The target was a ParB N-terminal domain-containing protein from Coriobacteriia, possibly a single domain of it, and the binder was a nanobody.

Target sequence: MLISDIIPYDRNARHNERAIPKVAESIREFGLRGTIGLESRENPVIVFGHTRVAACKSLGWTEIPDSKIEFCDDLTPDQIRLARARIPRA

Starting nanobody: QVQLVETGGGLVQTGGSLRLSCKASGRTSIFYAMGWFRQAPGKERDFVAKIILDDDSTTYADSVKGRFTISRDNASNMVYLLMNNLKPEDTAVYYCAAGMADDDDLTEPEDYVYWGQGTQVTVSS

Here is the predicted structure of the unmutated complex.
Amino acid sequence: MLISDIIPYDRNARHNERAIPKVAESIREFGLRGTIGLESRENPVIVFGHTRVAACKSLGWTEIPDSKIEFCDDLTPDQIRLARARIPRA
Amino acid sequence: QVQLVETGGGLVQTGGSLRLSCKASGRTSIFYAMGWFRQAPGKERDFVAKIILDDDSTTYADSVKGRFTISRDNASNMVYLLMNNLKPEDTAVYYCAAGMADDDDLTEPEDYVYWGQGTQVTVSS
């Protein structure tokens, strides 16, 4: 799947700026071993893996192998919200 | 769907060892990290250790470094916590956790979506 076709979740509450270099180093050395989660094939909005997608892009990747893409058809709406959101700290 | 089940807790004397096990079942292909947290009576759930499933890199809380080892078996969906040189302050309920987040240090309970029910570890003096 082309990275340019993947839609970032624009209200991602998680912060990944510090994590991107660490994740990119891991991908450079070991490859992308886990999966990226998207809502559906028709609406490929990221559910999980924002940092891994950004890290792949920073390494100059243009595609993520289809074998590393999972669609979140078996996650409930609540589970999707938890994957994207962080419980606010009081 | 997703379940995490901890085993291996028990009573052990100071200086002793235990190995905790966590079996993951269901759609485990979505996990990025798995880890262990612990909760002593009257305290909040504290980070113990994590392993990143993409590269097997590990992180430990300072209080357990050199004594505890997290590891995993890809074939069996098992994560282990080997606890050596146990101390009374290690007494707690130990929780296995799993999540898909990859954009933080992953050392806070809020970074994890799935949790086991916990296993008691008691270290007697």

The site spanned an acidic stretch of the target (E70, D73, D74), a patch around S26, F30 and R33, the segment from F48 to R52, and the region from Q79 to R86. The nanobody met it mainly through its three binding loops, CDR1 to CDR3.

Every structure and outcome here was computed, and none was measured. Numbering runs sequentially along each chain, with no antibody scheme. All mutations were in the nanobody, and each candidate was compared with the baseline, the best design up to that point.

For D54S+D103T, the predicted call was much weaker binding. In CDR2, D54 had rested against target R33 and hydrogen-bonded to the backbone of target G34. In CDR3, D103 had formed a salt bridge with target R14. The candidate could not be docked reliably, so the loss could not be traced to either mutation.

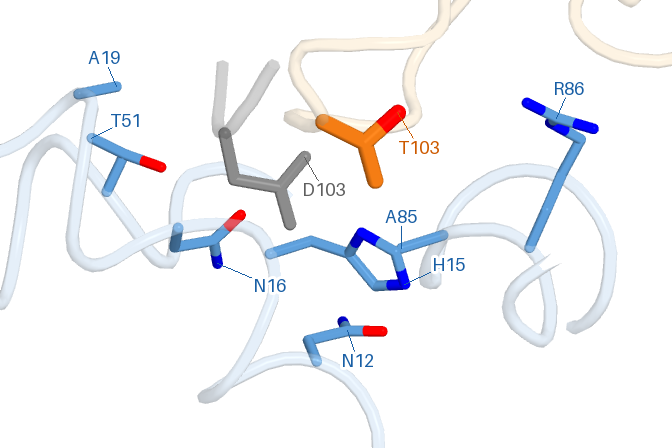
D103T near target N12, N16 and T51, with the old side chain in gray, the new one in orange and target residues in blue. Throughout, dashed lines are the polar contacts of just the one model drawn; only those that persist from model to model count as bonds in the text.

The modelled verdict on Y32F+V113Y was strongly unfavorable. Y32 in CDR1 had lain against target R52, and V113 in CDR3 against target L82. One mutation removed a hydroxyl and the other added bulk, but no dependable complex emerged to show which mattered.

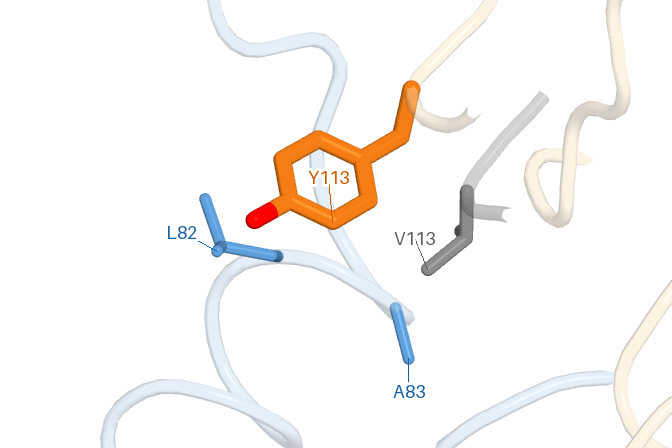
V113Y beside target L82 and A83.

With R27K+Y114M, predicted binding fell sharply and the nanobody's placement became uncertain. R27 in CDR1 had formed salt bridges with target E70 and D74, while Y114 in CDR3 had only grazed target L75 and Q79. Lysine keeps the charge but lacks arginine's broad hydrogen-bonding group, which may have mattered.

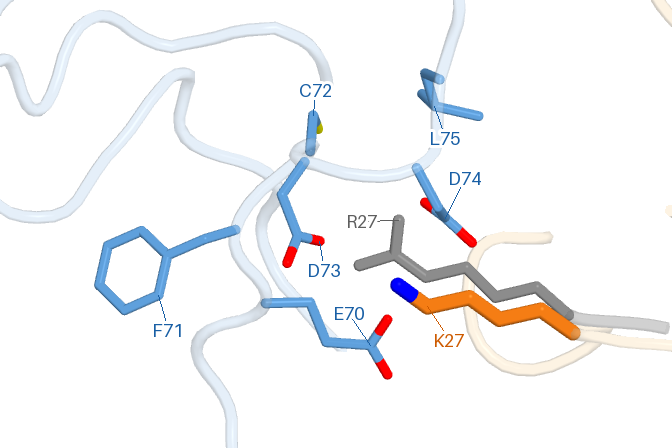
R27K, overlaid on the earlier design's pose, near target E70, F71 and D74.

Against the baseline, D54L had a firmer predicted hold. Leucine gave up the hydrogen bond to target G34, kept the backbone bond to target R33, and added packing against target S26 and I27. Nonpolar contact seemed to suit this spot, even though the nanobody's D103 and D104 lost their salt bridges to target R14 and R18. This became the baseline.

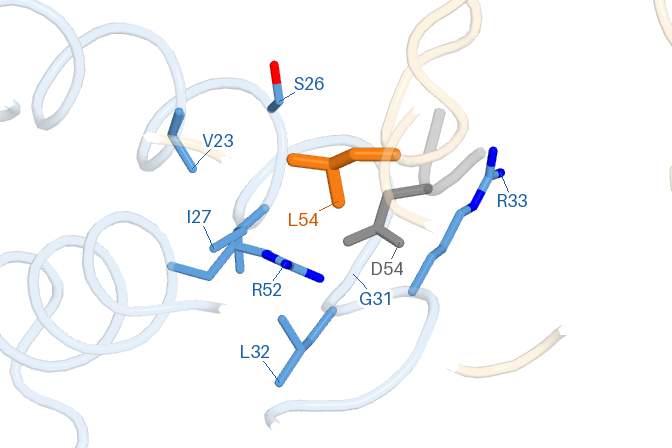
D54L among target S26, I27 and R33.

D55N+D104R helped binding in the model. N55 in CDR2 retained the aspartate's hydrogen bond to target S26 and its packing on S26 and F30. In CDR3, D104 had bonded to the backbone of target R86, whereas R104 bonded to that of R84 and A85 and lay against A85 and R86. Arginine's reach toward backbone carbonyls may have outweighed the like charge of R86, though neither mutation was tested alone. Both were carried forward.

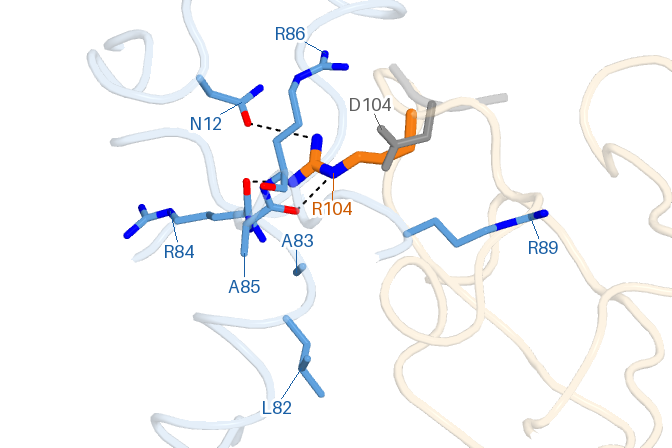
D104R alongside target R84, A85 and R86.

After E108V, predicted affinity held about level. E108 in CDR3 had formed a salt bridge with target R89, and valine made no lasting contact, so that bridge apparently contributed little. The baseline kept E108.

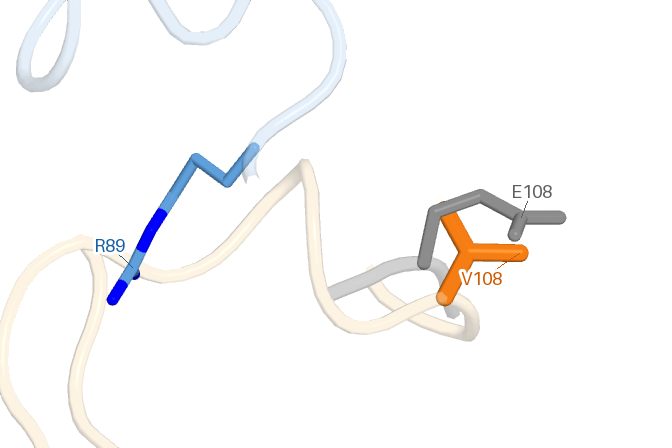
E108V and target R89.

For M100F, the predicted call was reduced binding. Like methionine, phenylalanine at this CDR3 position lay against target F48 and made a backbone hydrogen bond to target R52, and it also reached A83. The contacts did not explain the decline, though a rigid ring may fit less easily than a flexible chain. M100 stayed.

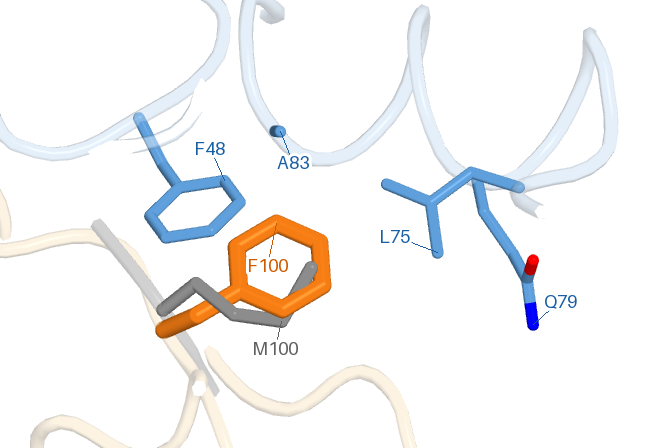
M100F near target F48 and A83.

The computed verdict on N55S+E108D was strongly unfavorable, and no convincing binding arrangement was found. Both mutations shortened side chains that had reached the target: N55 to S26 and F30, and E108 to R89. Since position 108 had tolerated valine, serine at 55 was the likelier cause.

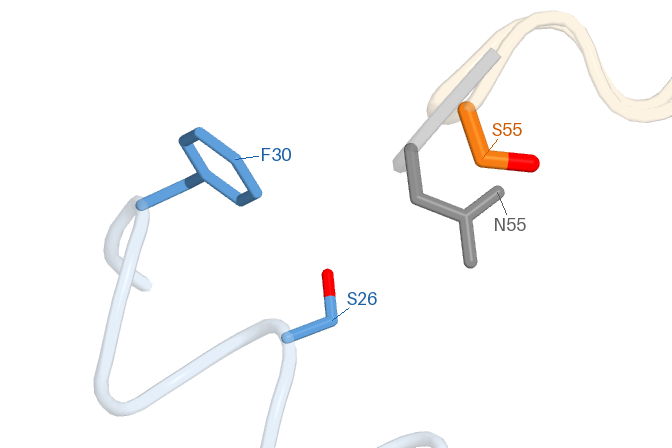
N55S beside target S26 and F30.

With I30R+D103N, predicted binding went up. R30 in CDR1 preserved isoleucine's packing on target F48 and added salt bridges to target E70 and D74, plausibly because arginine combines a hydrocarbon stem with a charged tip. Position 103 traded a hydrogen bond to target N12 for packing on A85. Elsewhere, the nanobody's R27 gained a bridge to target D73 and R104 bonded to the backbone of target L82, while S29 lost its bond to target E70. The pair shared the credit and entered the baseline.

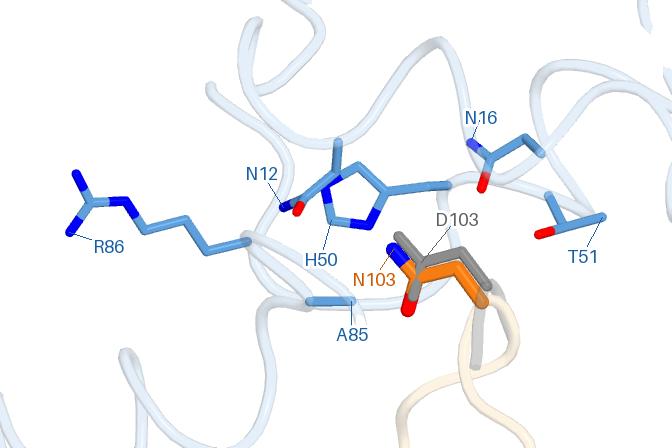
D103N near target N12 and A85.

Compared with that baseline, N55I had a far looser predicted hold. Isoleucine could not supply asparagine's hydrogen bond to target S26, which it merely brushed, and it no longer rested on F30. The nanobody's L54 also lost its packing on target S26 and I27, and Y32 left target R52. A polar group at 55 appeared to help seat its neighbors.

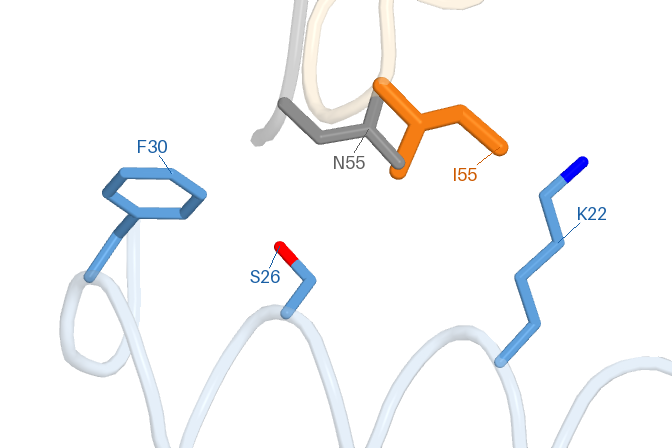
N55I facing target S26 and F30.

R30I+V113K hurt binding in the model. The restored isoleucine still touched target F48 and E70 but could form no salt bridges, and the nanobody's R27 lost its bridges to target D73 and D74. V113 had rested on target Q79, whereas lysine only skimmed A83. The result fitted a role for positive charge at 30 without isolating it, and the baseline stood.

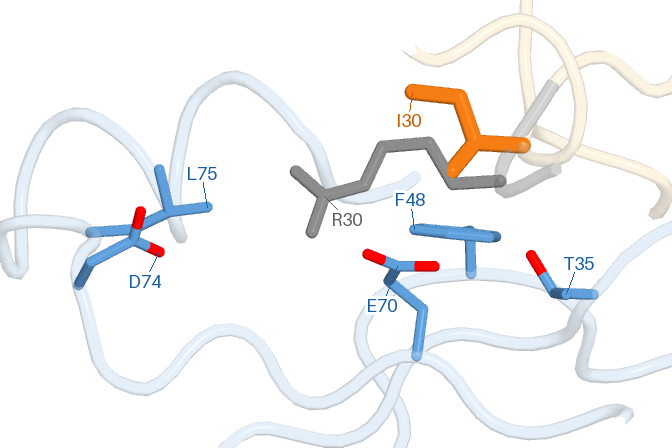
R30I near target F48, E70 and D74.

After R27E+S29P, predicted affinity decreased steeply, leaving no trustworthy pose. Glutamate put a negative charge where R27 had paired with target E70, D73 and D74. Proline, also in CDR1, removed the backbone NH from a residue whose main chain had bonded to target T35. Either could have been enough.

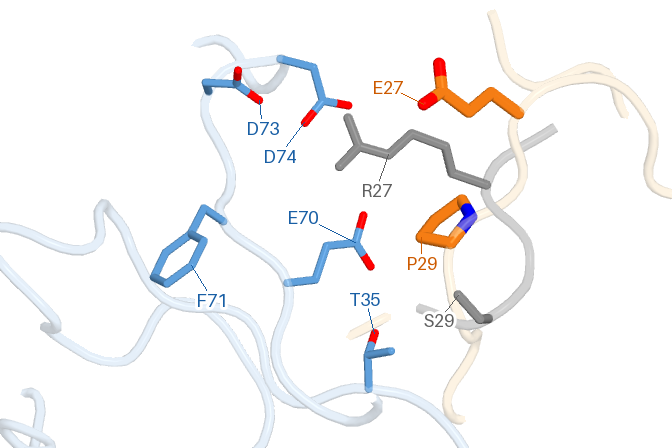
R27E+S29P, overlaid on the earlier design's pose, near target T35, E70, D73 and D74.

For R27H+N103K, the predicted call was much weaker binding, again without a reliable complex. Histidine, shorter and mostly uncharged, was probably a poor partner for the target's acidic stretch. Lysine also placed a long, charged chain where N103 had rested on target A85, and the two effects could not be separated.

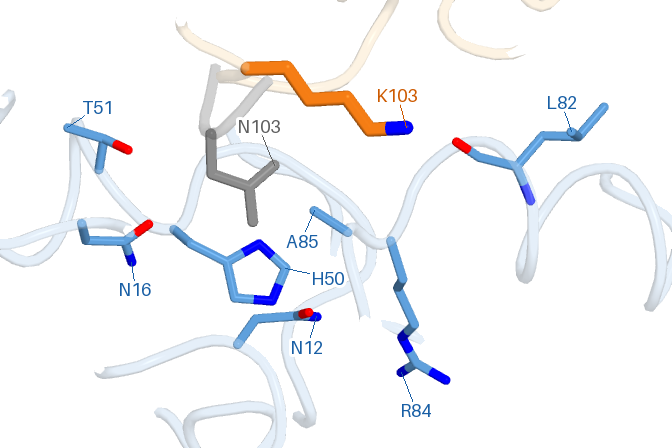
N103K, overlaid on the earlier design's pose, near target N12, R84 and A85.

The modelled verdict on N55G was strongly unfavorable. Without a side chain, position 55 lost its bond to target S26 and scarcely met F30. The nanobody's L54 lost its packing on target I27 and its bond to R33, and S29 lost a bond to target T35. Added loop flexibility may have compounded the missing contacts.

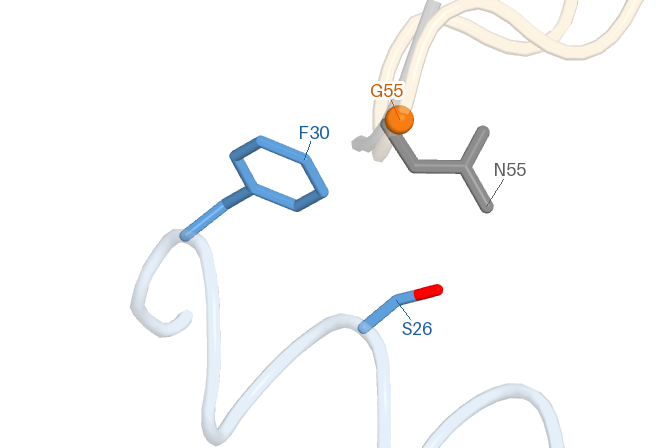
N55G beside target S26 and F30.

With D102H, predicted binding dropped sharply and the nanobody could not be placed with confidence. D102 in CDR3 had nestled against target G49, T51 and R52, hydrogen-bonding to the backbone from H50 to R52 and to the T51 side chain, and forming a salt bridge with R52. A small carboxylate suits the exposed NH groups at the start of a helix, and histidine presumably could not replace it.

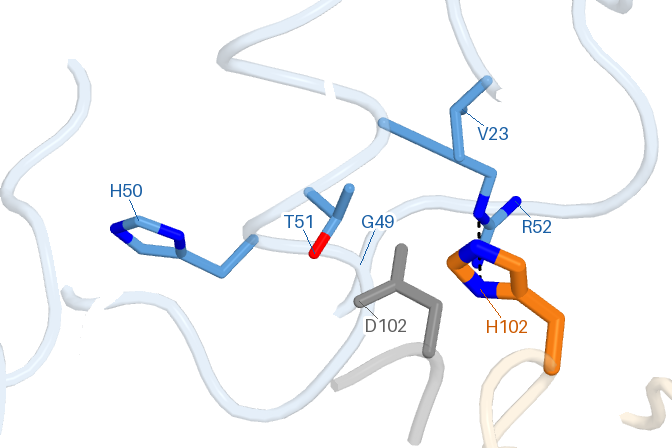
D102H among target G49, H50, T51 and R52.

Against the baseline, R27Q+L53F had a looser predicted hold. Neutral glutamine lost arginine's salt bridges and made only glancing contact with target E70 and D74. In CDR2, F53 gained a backbone hydrogen bond to target R33, which L53 had hardly reached, but the neighboring L54 stopped packing on R33. Either loss may have contributed, and the baseline was retained.

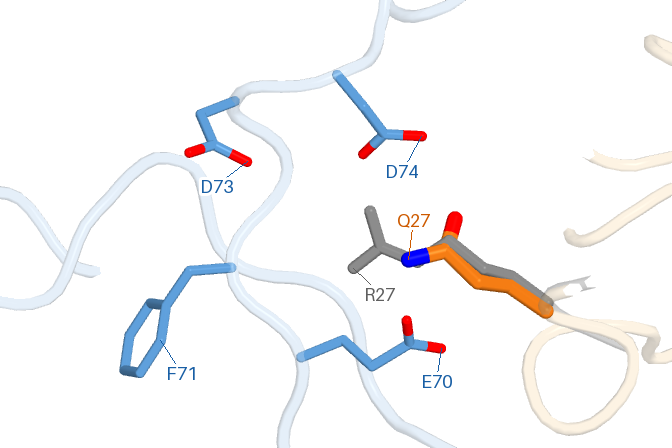
R27Q near target E70, D73 and D74.

The best design overall therefore carried I30R+D54L+D55N+D103N+D104R. It was predicted to bind far better than the starting nanobody, with moderate confidence in the modelled interface.

Final nanobody: QVQLVETGGGLVQTGGSLRLSCKASGRTSRFYAMGWFRQAPGKERDFVAKIILLNDSTTYADSVKGRFTISRDNASNMVYLLMNNLKPEDTAVYYCAAGMADNRDLTEPEDYVYWGQGTQVTVSS

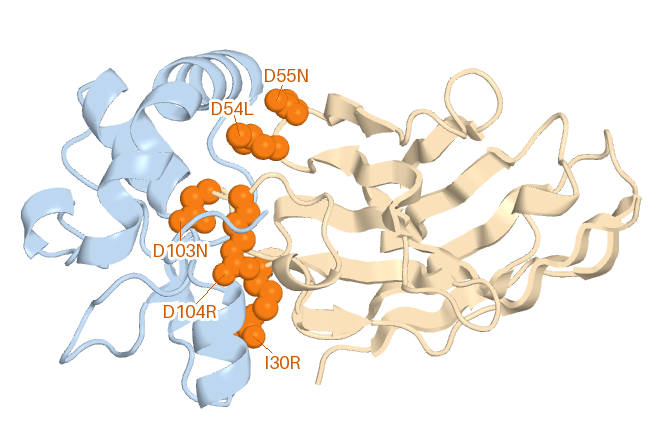
The final complex, with the target in pale blue, the nanobody in pale orange and the side chains that differ from the start as orange spheres.

In CDR1, the predictions favored arginines at 27 and 30 facing target E70, D73 and D74, with the backbone of S29 bonded to target T35. Every candidate that replaced either arginine fared worse, although each carried a second mutation. In CDR2, they favored nonpolar leucine at 54 against target S26, I27 and R33. Next to it, position 55 did best with asparagine, or earlier aspartate, able both to bond to target S26 and to rest on F30.

In CDR3, the predictions favored aspartate at 102 against target H50 to R52, and methionine at 100 on target F48. Asparagine at 103 and arginine at 104 near target A85 belonged to improved pairs, while the salt bridge from 108 appeared dispensable. The clearest things to avoid were isoleucine or glycine at 55, histidine at 102 and, to a lesser degree, phenylalanine at 100.